A tyrosine lay at the centre of the site, set in a largely hydrophobic helical surface with a few lysines and glutamates along its margins. The target was a CZB domain-containing protein from Pseudomonadota, possibly just one domain of it, and the design was a 66-residue minibinder.

Target sequence: MSQLTELSQNLEQSITGASLLSNAELANLEELSLKLEVYKVLMGLSNLTAEQLPDYTECRLGQWYYAGEGKASFSKSSGYREMEKPHQAVHDNARNAVARFHNGDYDGALSALAAMEQANITVIKGMSHFLKL

Starting binder sequence: QLVKIIEFLMIMLLLSLVEKYADDDDDDDGDDRYRFFRKVARIAIEFIEDSDDDETEEFRRILDAL

This is the structural model for those sequences.
């Protein structure tokens, strides 16, 4: 296990006891961990496949959105509904980048990587909106 | 703050790998891998959250020098 991955896991554990301050930071940390796995694959440090990456419904943001407090409290907000597509796009493009890389489509992997990063910006902006409520 | 720290560590890892392969006078596959790694690192640096940080500009300078 890489030092970066282990550090991320340790930081998540430490934050759960200290941080009711921002669900956005916890969600951003999990999205960063997803992005790190994609970068590791593209740099030859991981053999993870697209199927081994978490689905957008399995991460903390997805669980909040589809089953948790987000759905119960904010599902009628336009900001809530507008988050689903960018969040799905983060995970879809992460999986596409890894799949295309393993298939030897390196230009396609780079395009999917950039699309993943662009979608993540939109998710971060959306999370900032919810936390101000 | 924690997300930004982890992003910087990821960028430093990417830059160290680009530097490693820039020095590797390997076979014909080495040049293609180096160019690919540079493109990956450039995407990561381009999308750093709040990219006005002094450290973000330093990462761009380091990559451009490699």
């Amino acid at each position: 296990m890489s030092q970066l991955t282990e550090l991320s896991q340790n930081l998540e554990q430490s934050i759960t006891g200290a941080s009711l301050l921002s669900n956005a930071e916890l969600a951003n940390l999990e999205e960063l961990s997803l992005k790190l796995e994609v970068y590791k694959v593209l740099m030859g440090l991981s053999n993870l496949t697209a199927e081994q990456l978490p689905d957008y419904t399995e991460c903390r943001l997805g669980q909040w959105y589809y089953a948790g407090e987000g759905k119960a409290s904010f599902s009628k907000s336009s900001g809530y509904r507008e988050m689903e597509k960018p969040h799905q796009a983060v995970h879809d493009n992460a999986r596409n980048a890894v799949a295309r890389f393993h298939n030897g489509d390196y230009d396609g992997a780079l395009s999917a990587l950039a699309a993943m990063e662009q979608a993540n910006i939109t998710v971060i902006k959306g999370m900032s909106h919810f936390l101000k409520l | 703050q924690l997300v930004k720290i982890i992003e910087f560590l990821m960028i430093m890892l990417l830059l160290s790998l680009v530097e490693k392969y820039a020095d590797d006078d390997d076979d014909d596959d080495g040049d293609d891998r180096y160019r690919f790694f540079r493109k990956v690192a450039r995407i990561a640096i381009e999308f750093i959250e709040d990219s006005d940080d002094d450290e973000t500009e330093e990462f761009r300078r380091i990559l451009d020098a490699l």

Every structure and every verdict on binding here came from computation, not measurement.

That tyrosine, the target's Y39, was surrounded by the binder's M10 and L14 from helix 1 and V40 and A44 from helix 2. Helix 1 ran from the target's L29 and L32 to its M43 and L45, while helix 2 crossed from the target's F101, Y106 and L110 to its I121. Each variant added one mutation to the best design so far, the reference, which was initially the starting binder.

D27→S was predicted to be neutral for affinity. The position lay in the binder's aspartate-rich loop, and neither side chain settled against the target, so removing one charge there probably mattered little. The reference stayed as it was.

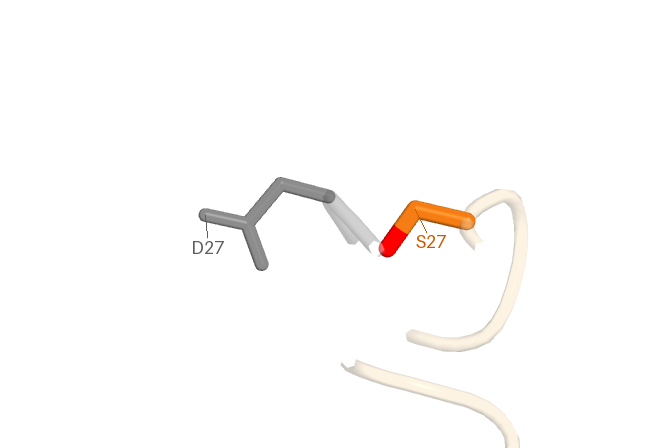
D27→S, with no target residue near enough to draw; in the close-ups, old side chains are gray, new ones orange and target residues blue. In every panel, a dashed line is a polar contact in that particular model; only those that persist from model to model count as bonds in the text.

V3→L probably left the binder holding the target about as tightly, by the prediction. Near the start of helix 1, valine had rested on the target's L29 and L32, whereas leucine met N28 and L29. This looked like an even trade, and valine was retained.

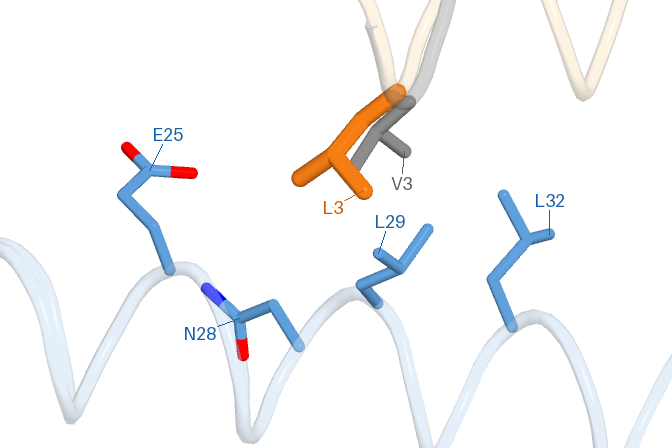
V3→L beside the target's E25, N28, L29 and L32.

With I6→V included, the binder was expected to track the reference closely. Both residues leaned from helix 1 onto the target's L32. Valine is a carbon shorter but still branched and hydrophobic, which apparently sufficed. It was not adopted.

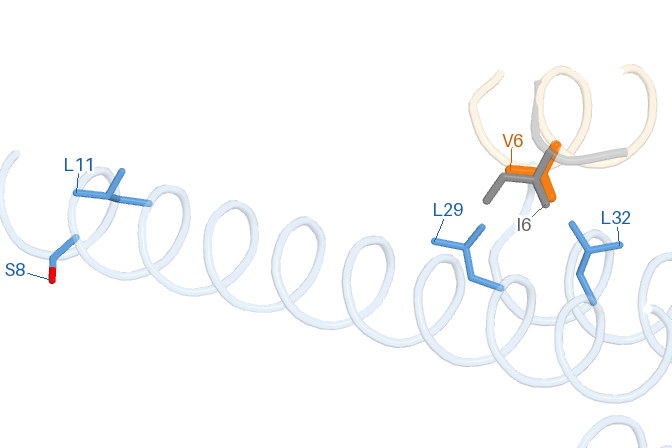
I6→V with the target's S8, L11, L29 and L32.

The predicted consequence of I6→E was greatly weakened binding. Glutamate still reached the target's L32, but the binder as a whole shifted its pose. A carboxylate is costly to strip of water, and a leucine offers nothing in return. Since valine had been tolerated, the position seemed to depend on hydrophobic character more than exact size. Isoleucine stayed.

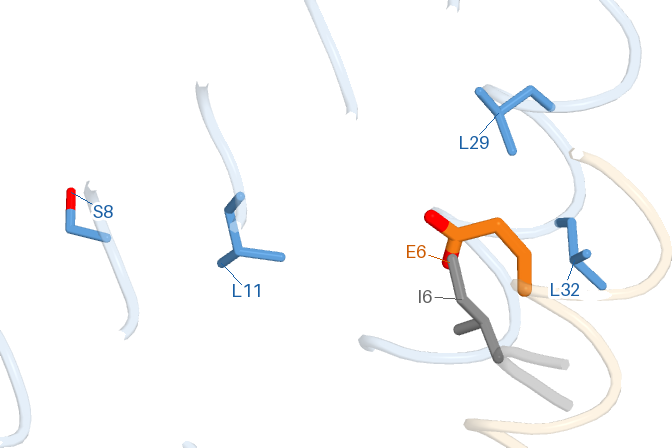
I6→E with the target's S8, L11, L29 and L32.

The computed affinity with E49→D roughly equalled that of the reference. In the loop after helix 2, glutamate had only grazed the target's I124, and the shorter aspartate made no lasting contact. The charge was preserved and there had been little packing to lose. The starting design remained the reference.

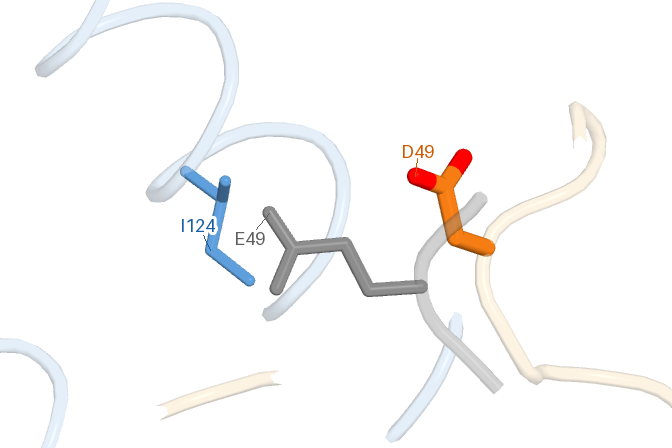
E49→D near the target's I124.

In the F47→G variant, the modelled association with the target was stronger than in the reference. At the end of helix 2, phenylalanine had lain across the target's A114, E117, Q118 and I121. Glycine merely brushed E117 and I121, but the binder's E49 now settled against the target's K125.

The ring may have been an awkward fit on this partly polar patch, and glycine's small size and flexible backbone may have let the following loop approach more closely. This variant became the reference.

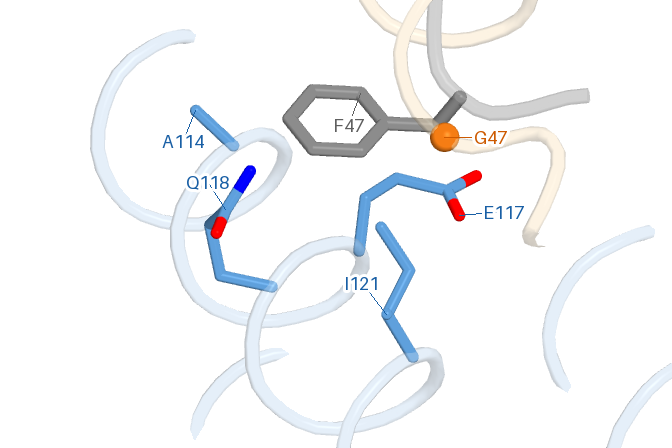
F47→G opposite the target's A114, E117, Q118 and I121.

I43→F was predicted to reduce affinity. From helix 2, isoleucine had fitted against the target's L110, L113, A114 and E117. Phenylalanine kept the hydrophobic partners but lost E117, while the binder's L2 picked up the target's L29. A broad, rigid ring presumably suited this spot less well than a branched aliphatic chain, and it was rejected.

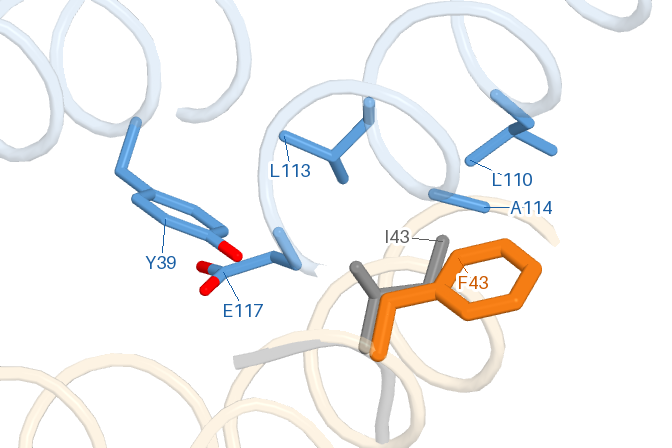
I43→F among the target's Y39, L110, L113, A114 and E117.

L66→I most likely left predicted binding where it was. This was the binder's last residue, and neither isomer engaged the target, so moving the branch point had no obvious way to matter. The reference was unchanged.

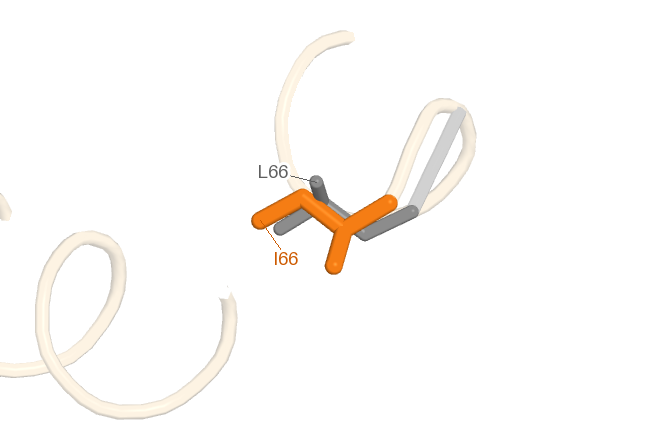
L66→I, with no target residue close enough to be drawn.

Carrying I48→P, the binder was expected to underperform the reference. Isoleucine, in the loop just past helix 2, had lightly touched the target's I121, and proline skimmed both E117 and I121. The larger changes were elsewhere: the binder's E49 left the target's I124 and K125, and the salt bridge from the binder's E7 to the target's K35 broke, although the binder's L17 gained the target's L45. Proline restricts the backbone and may have forced the loop onto a poorer path. It was discarded.

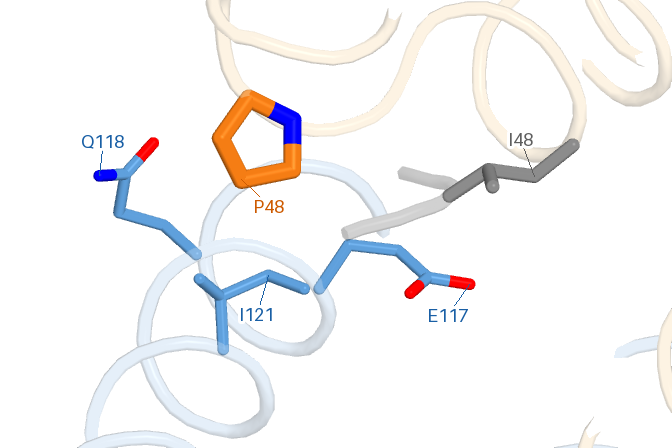
I48→P beside the target's E117, Q118 and I121.

The computed result of S16→T was preserved binding. Although the position belonged to helix 1, neither small hydroxyl side chain had a stable partner on the target, and the extra methyl group apparently added nothing. Serine was kept.

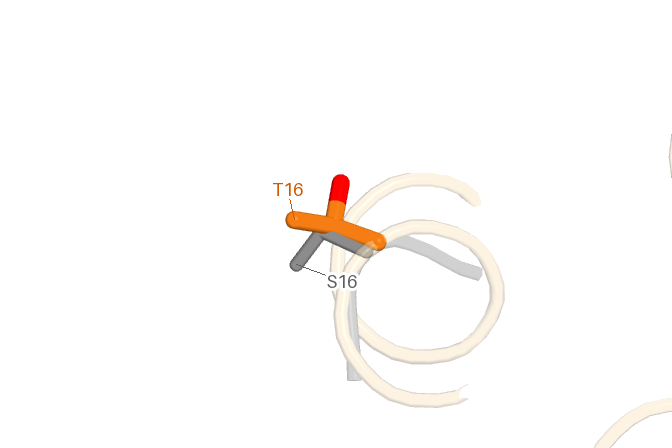
S16→T, with no target residue within drawing range.

The affinity predicted with E46→Q trailed far behind that of the reference. Late in helix 2, glutamate had made only glancing contact with the target's I121, and glutamine made none that persisted. The binder also lost the E7 salt bridge to the target's K35 and the contact of E49 with the target's I124, while its L2 gained the target's L29.

The residue's own contacts did not explain so large a drop. The two side chains are similar in shape, so the charge may have helped position this end of the helix indirectly. Glutamate stayed.

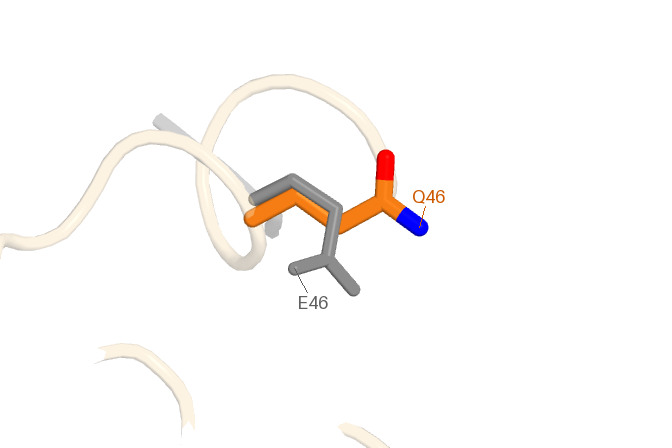
E46→Q, with no target residue near enough to appear.

In the V3→F variant, modelled binding was about as strong as in the reference. Valine, by now resting on the target's N28 and L29, gave way to a ring that also covered E25 and L32, but the binder's E7 lost its own contact with L32. With valine, leucine and phenylalanine all performing alike, this end of the interface seemed roomy and indifferent to added bulk. The mutation was not carried forward.

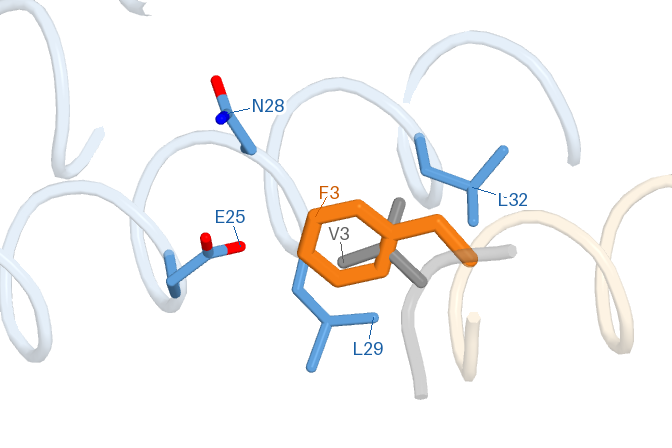
V3→F against the target's E25, N28, L29 and L32.

L13→M came out as neutral for predicted affinity. On helix 1, leucine had just reached the target's L45, and methionine instead just reached its L36. One marginal hydrophobic contact replaced another, plausibly of similar worth, and the reference stood.

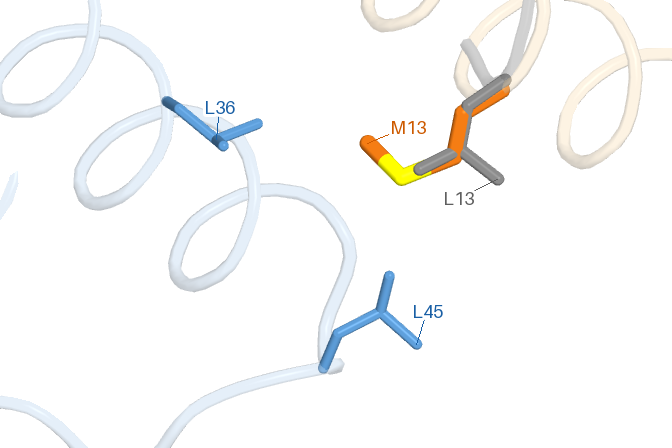
L13→M with the target's L36 and L45.

G47→I probably loosened the binder's hold, according to the prediction. Isoleucine sat properly against the target's E117 and I121, which glycine had only brushed, and the binder's L2 gained the target's L29. However, the binder's E49 came away from the target's I124 and K125. Both phenylalanine and isoleucine had now made more local contact than glycine and fared worse, suggesting that bulk here kept the next loop from its preferred position. Glycine was retained.

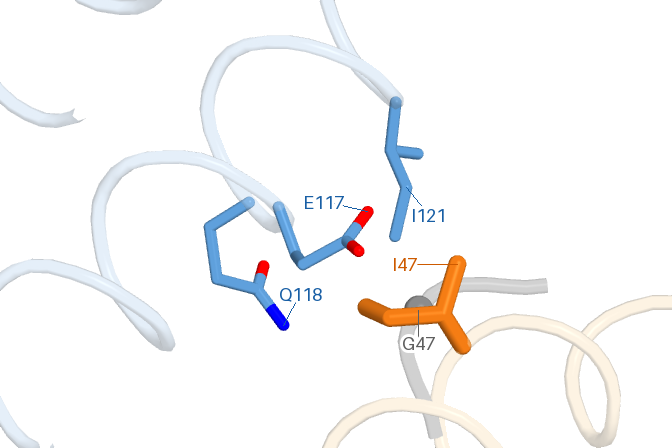
G47→I opposite the target's E117, Q118 and I121.

With E49→L in place, the binder was predicted to fall short of the reference. Glutamate had lain along the target's I124 and K125, but leucine found no stable partner. The binder's L2, L17 and D50 gained the target's L29, L45 and I121, respectively, while the salt bridge between the binder's E7 and the target's K35 disappeared.

An acidic residue may suit this loop because it stays hydrated and complements the nearby lysine. That would fit the earlier tolerance of aspartate, though aspartate was tried before E49 had reached K125. Leucine was rejected.

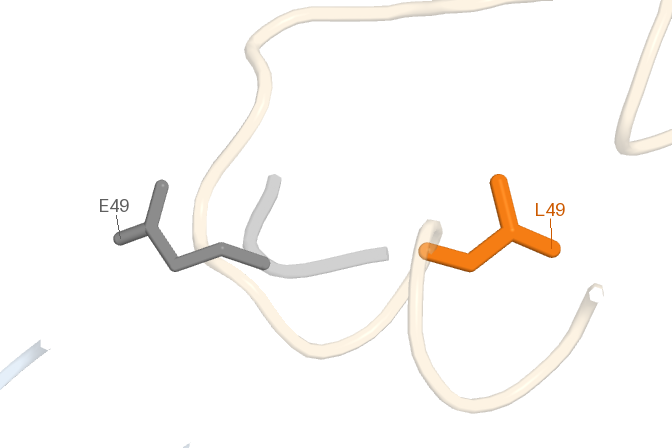
E49→L, with no target residue close enough to show.

The predicted effect of F37→L was strengthened binding. Early in helix 2, phenylalanine had pressed on the target's M43, whereas leucine lightly touched both L42 and M43. Elsewhere, the binder's E7 lost the target's L32 and its E49 lost the target's K125, so that lysine contact was evidently not essential.

The contacts alone did not account for the gain. Perhaps a smaller hydrophobic residue let the helix sit more comfortably over M43. This variant, which still carried G47, became the reference.

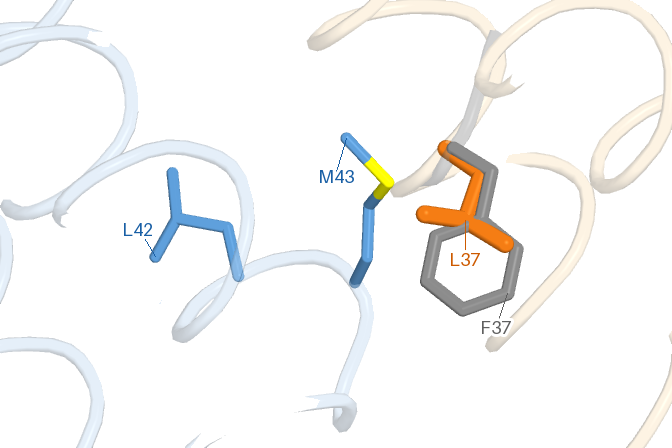
F37→L beside the target's L42 and M43.

The expected affinity with L17→E was about level with that of the reference. Late in helix 1, glutamate lay against the target's M43 as leucine had, and the binder's V40 gained the target's L113. Unlike at position 6, a charge was tolerated, perhaps because at this rim the side chain's carbons could touch the methionine while its carboxylate stayed in water. Leucine was kept.

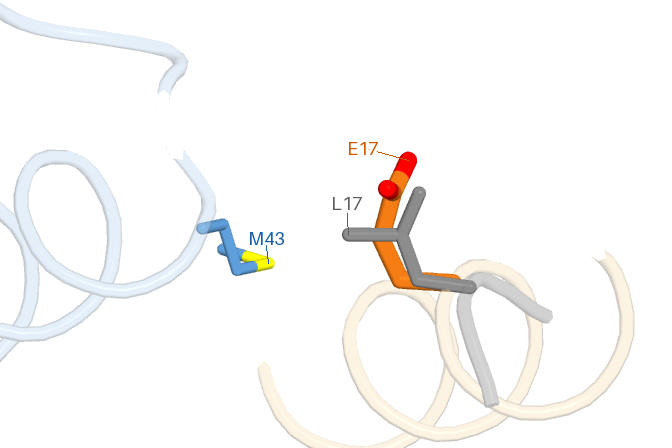
L17→E next to the target's M43.

The best design overall therefore combined F47→G and F37→L. It was predicted to bind better than the start, and its interface was modelled with confidence.

Final binder sequence: QLVKIIEFLMIMLLLSLVEKYADDDDDDDGDDRYRFLRKVARIAIEGIEDSDDDETEEFRRILDAL

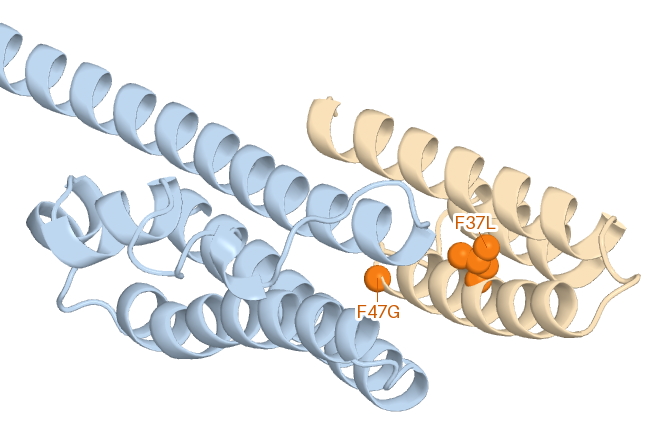
The final complex, with the target pale blue, the binder pale orange and the side chains that differ from the start as orange spheres.

For this target, the predictions favored a hydrophobic face spread over two helices. The binder's M10, L14, V40 and A44 surrounded the target's Y39, its F36 lay against the target's L42, F101, Y106 and L110, and its L13, L14 and L17 covered the target's M43. Around these, the binder's R33 hydrogen-bonded to the backbone of the target's L42 and M43, and its E7 formed a salt bridge with the target's K35, despite lying close to the like-charged E117. Most of these positions were never mutated, so their importance was inferred from the model alone.

Among the binder positions tested, the predictions favored isoleucine or valine at 6, against the target's L32, and isoleucine at 43, against its L110, L113 and A114. They preferred leucine to phenylalanine at 37, glycine at 47, and acidic residues at 46 and 49. Position 3 accepted hydrophobic residues of various sizes, and 17 tolerated a charge.

The changes to avoid were an acid at 6, aromatic rings at 37 and 43, bulk at 47, proline at 48 and loss of the charge at 46 or 49. Both predicted gains came from replacing a phenylalanine with something smaller, suggesting that this surface rewarded a comfortable fit more than extra contact.